# A minibinder against dynein light chain

The starting design is an 88-residue minibinder that pairs two of its strands with a strand of its target, a dynein light chain from leotiomyceta. Every structure here is predicted, and every binding outcome is computed from those structures rather than measured.

Target sequence: MEQPLVKATNNVEDKDSEKPDRLDAQVKSADMNEDMQQEAIDVAQEAMNKFNIEKDIAHHIKKTFDDRKGATWHCIVGRNFGSFVTHETKHFIYFYLGHVAILLFKTQ

Starting design: MSKREKELLKKFEEGLKNLEKVRKAMGLSDEEYEFYKKQMEKMYEKALKNKNANLSVIQLYDIDADDKEEIKIIVTKDDDLLVFPLKQ

Folding the sequences together gives this model.
Amino acid sequence: MEQPLVKATNNVEDKDSEKPDRLDAQVKSADMNEDMQQEAIDVAQEAMNKFNIEKDIAHHIKKTFDDRKGATWHCIVGRNFGSFVTHETKHFIYFYLGHVAILLFKTQ
Amino acid sequence: MSKREKELLKKFEEGLKNLEKVRKAMGLSDEEYEFYKKQMEKMYEKALKNKNANLSVIQLYDIDADDKEEIKIIVTKDDDLLVFPLKQ
Repeated sequence: MEQPLVKATNNVEDKDSEKPDRLDAQVKSADMNEDMQQEAIDVAQEAMNKFNIEKDIAHHIKKTFDDRKGATWHCIVGRNFGSFVTHETKHFIYFYLGHVAILLFKTQ
Repeated sequence: MSKREKELLKKFEEGLKNLEKVRKAMGLSDEEYEFYKKQMEKMYEKALKNKNANLSVIQLYDIDADDKEEIKIIVTKDDDLLVFPLKQ
């Protein structure tokens, strides 16, 4: 009973701003419950709205998840990358938001 | 071998395939390749020993020659992450 890995939908309205209010999200790989996956996407969208620099975006996401769910989360924001990750079970997601790749996972 | 152990082995093998792609794309020396392979072995063994841990592998994709990859290979202090640039 395997569920599809890609559950994010792009059902928000497009807006005319310097950045879209909602970017297209595509979950590429996840070991994470669906509610948390959506939360990661929502927090990432918030970070992308607030910051332009990949390091600032990643820090916002990590900090938000540390605050809400406990330490220690790690976030990488970039264009494209491969990775090999040891993480806490059910606490890993890799997704695209627009053209940006986001890796978010918990250790310990 | 348990189901979990079989899944972890499969992910470790996928990771090695990615490392071979990195070796070719970046022209890794034998010493660099062995260093990353040993890191992956440590991460795999860590996951085997801790039932609350899992492995995940993000596959490398070919990138057009126009793309400049700025992501460096990153190894965390606790051996939890190895990130591969997609090109040189």

Binder strand 1 makes backbone hydrogen bonds with target S83, V85 and H87, setting its I58 among target F81, F92, Y94 and L103. Binder strand 3 pairs with target G82 and F84, while helix 2 covers target F84 to T86. Each candidate carries substitutions made in the template, meaning the best design so far.

## Strand 3 and the surface around target F81 and F84

Bearing the L82K substitution, the binder is predicted to bind less strongly. This strand 3 position loses its backbone hydrogen bond to target F84, the pose shifts, and binder D80 unpairs from target T86. Lysine has the same backbone groups as leucine, so its side chain presumably disturbs the pairing indirectly.

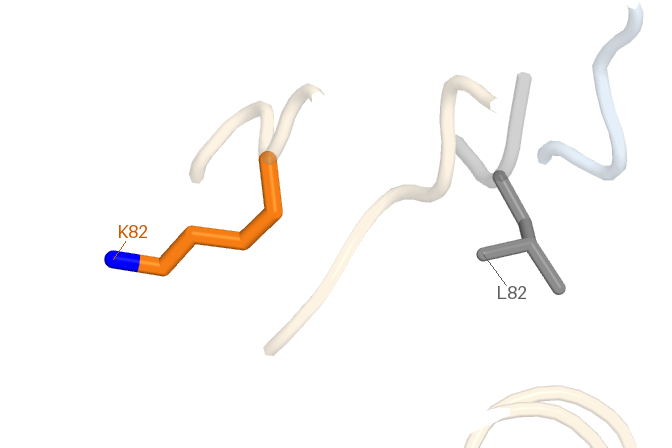
L82K, with the old binder laid onto the new pose and no target residue near enough to draw; close-ups show old side chains in gray, new ones in orange and target residues in blue. Each close-up shows one of several predicted models, with close polar atoms joined by dashes; a bond that most other predictions lack is treated as absent in the text.

It would seem that M40I/E69N leaves predicted affinity lower. Helix 2 position 40 rests against target F84 before and after, and loop position 69 has no stable contact either way. A β-branched isoleucine may suit the helix less well, but the two effects cannot be separated.

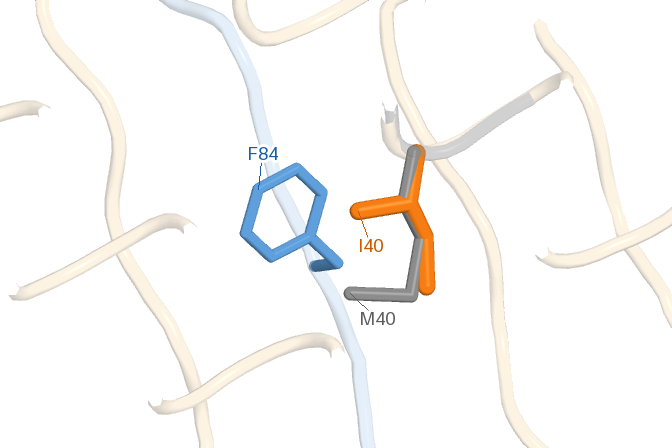
M40I beside target F84.

L60P/P85K in the binder is predicted to improve on the template, and this candidate replaces it. Loop position 60 still lies against target G82. In strand 3, where P85 had no lasting contact, lysine forms a salt bridge with target E54 and leans on target F81. Its charged tip and long hydrocarbon stem suit those neighbors, although either substitution could supply the gain.

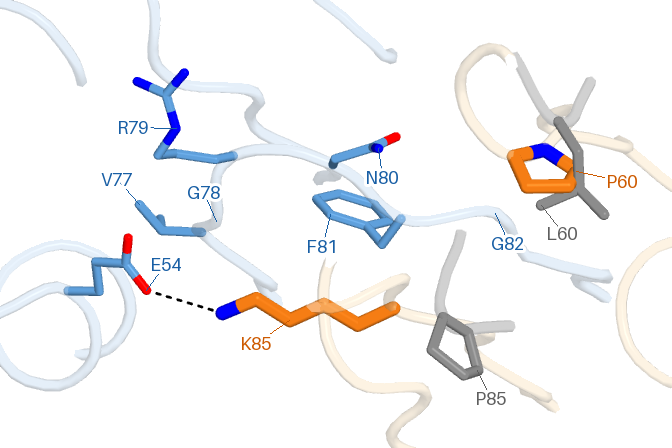
L60P/P85K with target E54 and V77 to G82.

With L82V, the binder is expected to bind with about unchanged strength. Valine, a good strand former, keeps the backbone hydrogen bond to target F84. A tie leaves the template in place, so the substitution is not carried forward.

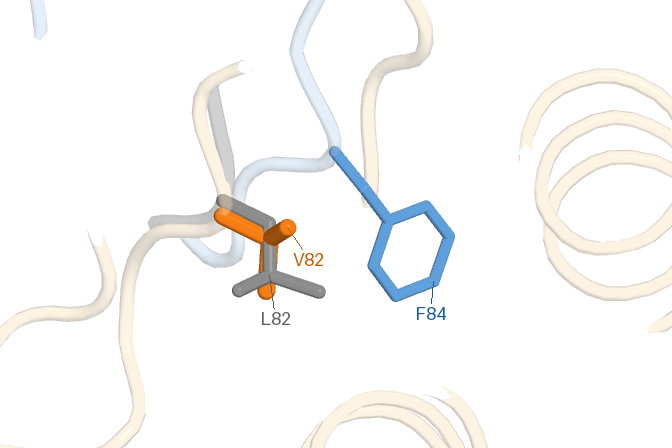
L82V beside target F84.

T76N/L82V appears to leave computed affinity where it was. V82 again preserves the pairing, while loop position 76 goes from no stable contact to grazing target H74, apparently too little to matter.

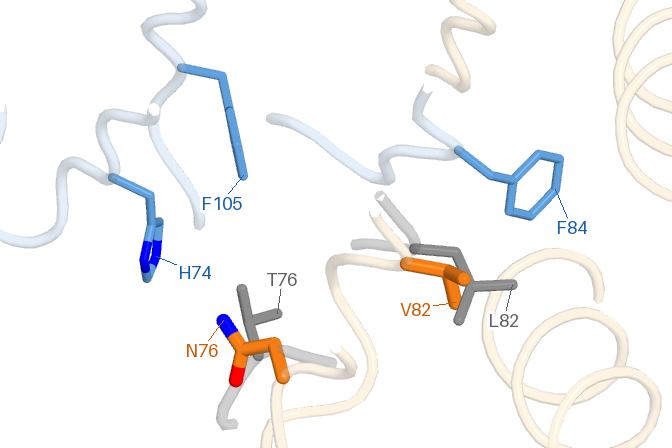
T76N/L82V with target H74, F84 and F105.

## The loops, the helices and strand 1

E69A in the binder is modelled as on par with the template. In this template, loop residue E69 forms a salt bridge with target R79 and a hydrogen bond to the backbone of target N80. Alanine gives up both, suggesting that they contribute little or that a new bond from binder D62 to target N80 compensates.

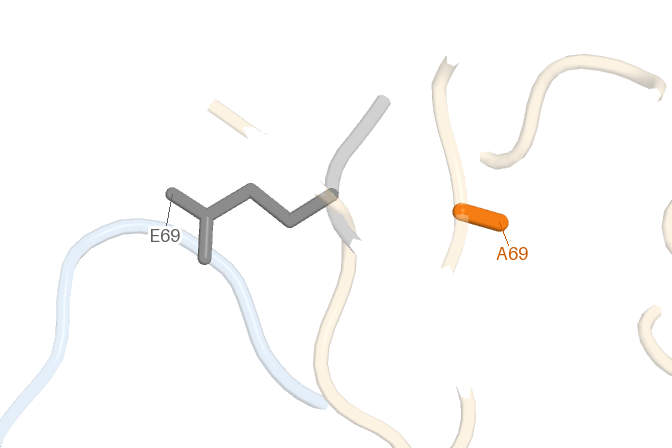
E69A, with the old binder laid onto the new pose and no target residue in drawing range.

Bearing G15F/S56T, the binder is predicted to bind far less strongly. In helix 1, phenylalanine presses on target F84, which glycine only brushed. In strand 1, threonine retains serine's contacts with target V85, H87 and F92. However, binder L55 leaves target F84, and binder I58 loses packing against target G82 and S83. Added bulk at either site may be displacing strand 1.

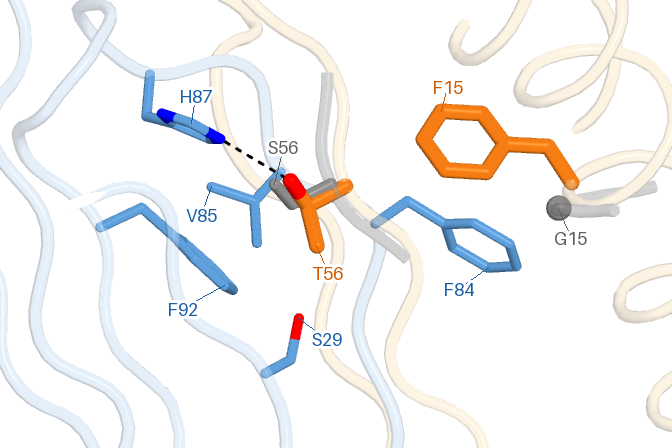
G15F/S56T with target S29, F84, V85, H87 and F92.

It would seem that K46E leaves modelled affinity unchanged. The helix 2 lysine only skims target T86 in this template, and glutamate makes no stable contact, so the charge here appears unimportant.

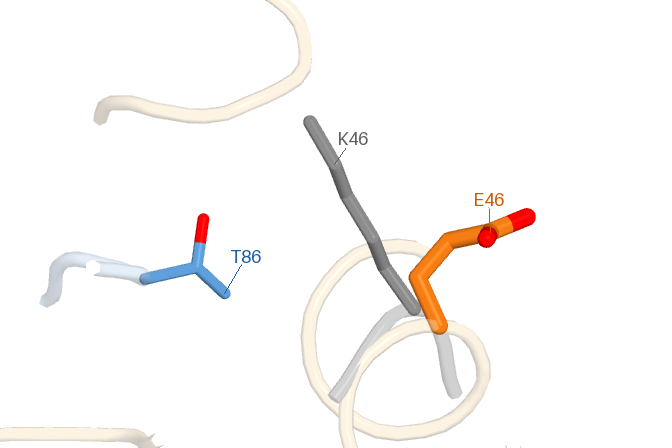
K46E near target T86.

L55K/L81I is predicted to make a far poorer binder than the template. Strand 1 residue L55 had covered target F84 and T86, and strand 3 residue L81 had nestled against target I76 and F105. The candidate cannot be placed reliably, so its contacts are unknown. Burying a charge at position 55 is a plausible cause, though branching at 81 may contribute.

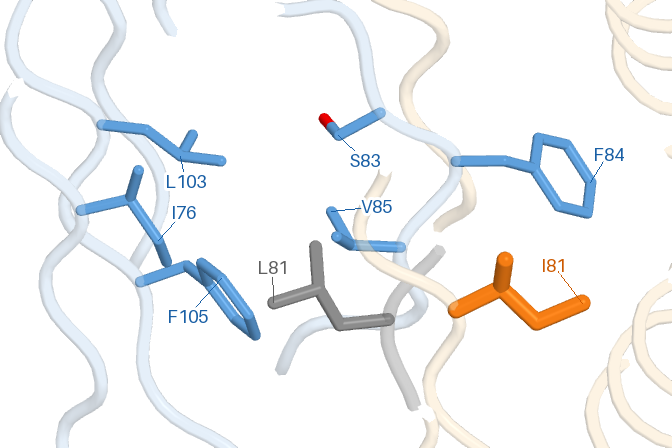
L81I with target I76, S83, F84, V85, L103 and F105.

With K68V, the binder is expected to bind about as strongly as before. Neither lysine nor valine at this loop position engages the target consistently.

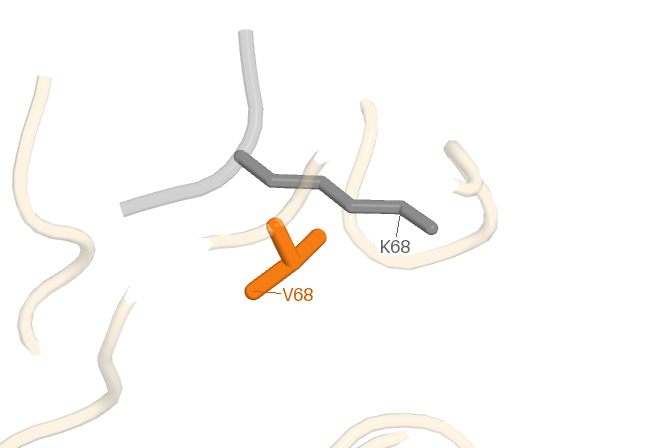
K68V, with the old binder overlaid on the new pose and no target residue close enough to show.

N50S/L55K appears to leave predicted affinity far lower. Loop residue N50 had only a glancing contact with target Q108, whereas binder L55 sat on target F84 and T86. Again no dependable pose emerges. L55K is never tested alone, but its presence in both collapses points to a need for a nonpolar side chain there.

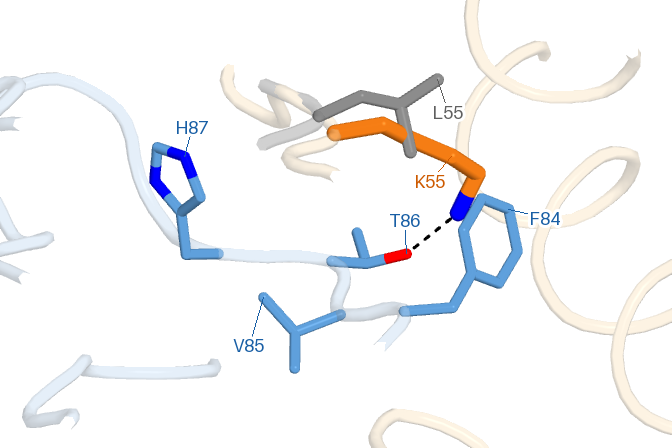
L55K with target F84, V85, T86 and H87.

M43E/L82K in the binder is computed to be level with the template. In helix 2, glutamate keeps methionine's contact with target F84, loses target V85 and adds hydrogen bonds to target T86. K82 again loses its pairing with target F84, and the pose shifts. The new polar bonds may offset the cost seen with L82K alone, although the template has also changed since then.

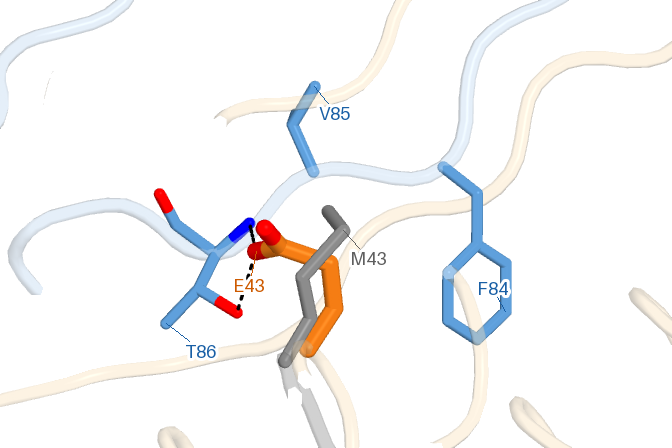
M43E with target F84, V85 and T86.

## The edge around target R79 to F81

Bearing E69Y, the binder is predicted to bind with unchanged strength. Tyrosine drops the loop glutamate's bonds to target R79 and N80 and finds no steady partner. Together with E69A, this suggests those bonds are dispensable.

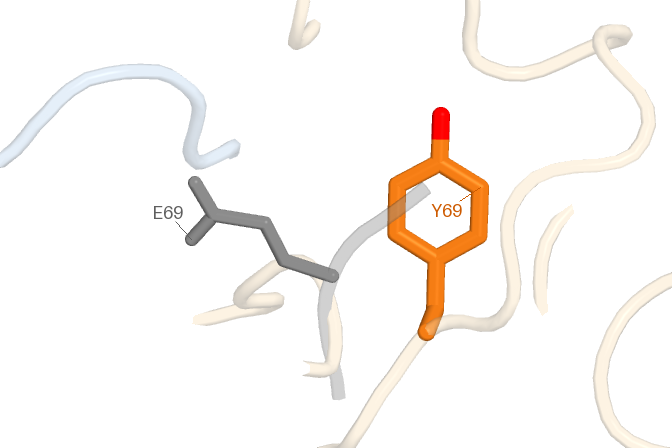
E69Y, with the old binder laid onto the new pose and no target residue near enough to draw.

It would seem that N52K/K85R leaves computed affinity where it was. Loop position 52 bonds to target T89 through its backbone, which lysine does too. In strand 3, arginine preserves the positive charge, the salt bridge to target E54 and the contact with target F81.

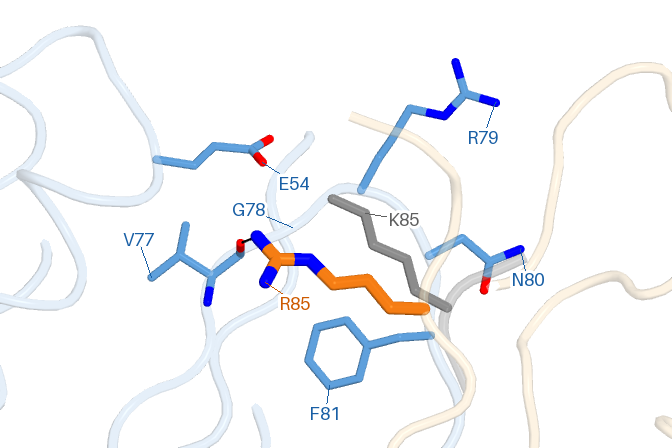
K85R with target E54 and V77 to F81.

Y61P is predicted to make a far better binder, and this candidate becomes the template. The loop tyrosine lay against target N80 and made a backbone hydrogen bond to it; proline instead rests on target F81. The gain comes even though binder P60 leaves target G82 and binder L86 unpairs from target N80. Proline's ring may fit the aromatic surface well while stiffening the loop after strand 1.

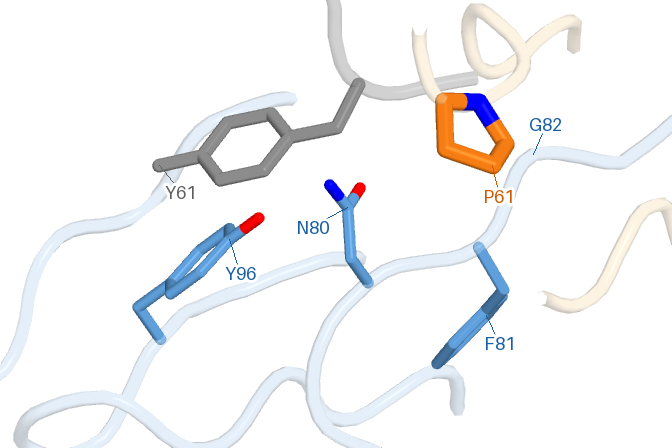
Y61P with target N80, F81, G82 and Y96.

## The face over target F84 and T86

With A47N, the binder is expected to bind less strongly. The helix 2 alanine scarcely reached target T86, and asparagine hydrogen bonds to it. Meanwhile binder L55, I58 and L81 lose contact with target T86, F92 and I76, respectively. The polar bond seems a poor trade for that packing.

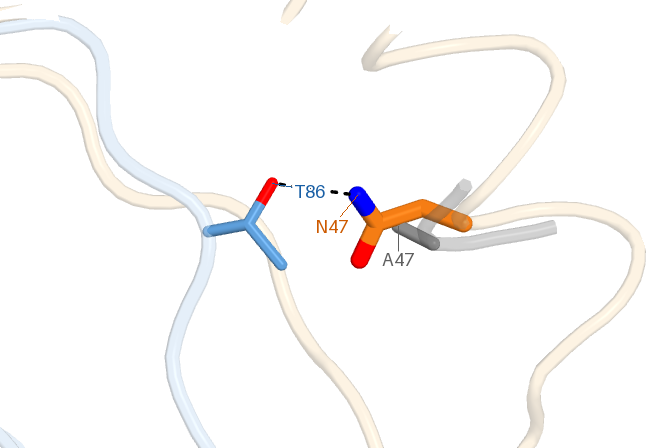
A47N beside target T86.

M40A appears to leave predicted affinity lower. Alanine still touches target F84 from helix 2, and binder K85 even regains a salt bridge to target E54, so the contacts alone do not explain the drop. Methionine's longer side chain may cover the ring more fully.

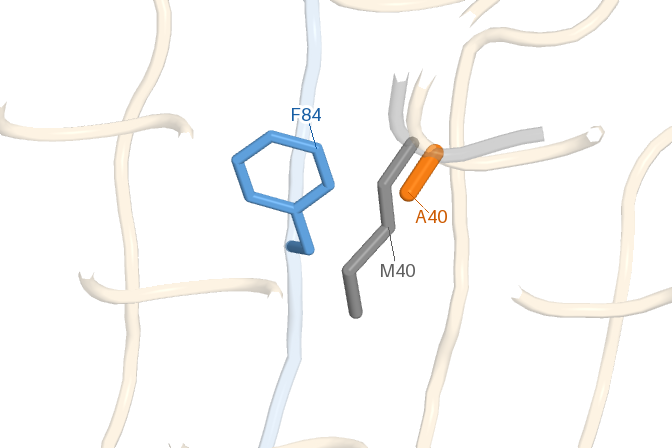
M40A beside target F84.

D79P in the binder is modelled as poorer than the template. The loop aspartate's faint contact with target T86 disappears, while binder D80 gains packing there. These small changes explain little; proline may strain the turn into strand 3.

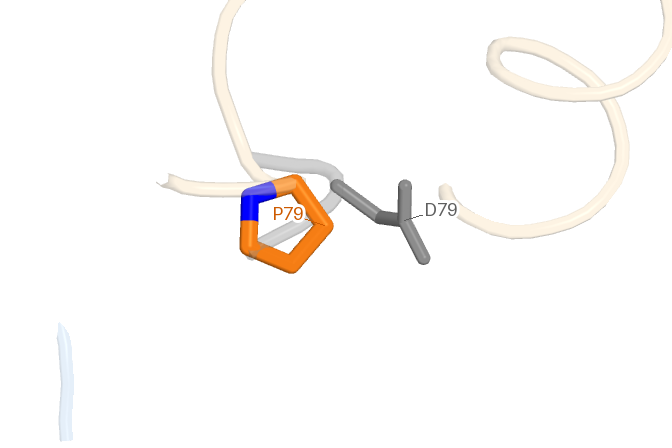
D79P, with no target residue close enough to show.

## The interface as a whole

The best design carries L60P/Y61P/P85K and is predicted to bind far better than the start, with a confidently modelled interface.

Final sequence: MSKREKELLKKFEEGLKNLEKVRKAMGLSDEEYEFYKKQMEKMYEKALKNKNANLSVIQPPDIDADDKEEIKIIVTKDDDLLVFKLKQ

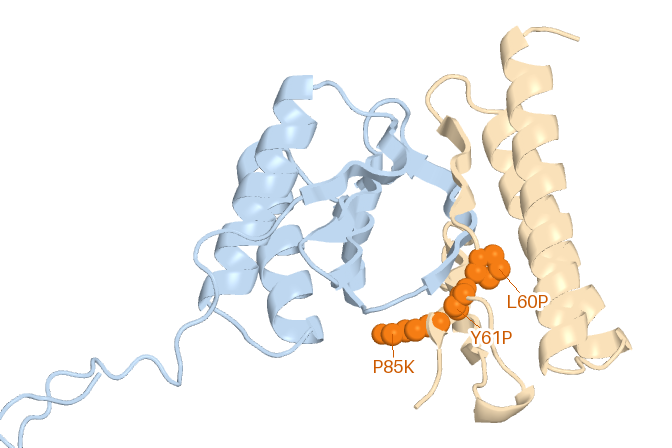
The final complex, with the target pale blue, the binder pale orange and the L60P/Y61P/P85K side chains as orange spheres.

The predictions favor a binder that pairs strands 1 and 3 with target G82 to H87 and surrounds that pairing with nonpolar side chains. Binder L55 and M40 cover target F84, binder I58 sits against target F92, Y94 and L103, and binder L81 meets target I76 and F105. Leucine or valine serves at position 82. Beside target F81, proline at binder position 61 is the clearest single gain. Lysine or arginine fits at 85, although the salt bridge to target E54 is absent from the final model.

Binder positions 46, 68 and 69 appear tolerant. The predictions argue against shortening M40, and against asparagine at 47, proline at 79 or lysine alone at 82. Less directly, they disfavor lysine at 55 and the combined bulk of G15F/S56T. On this target, they favor preserving the packing around the paired strands over adding contacts at its expense.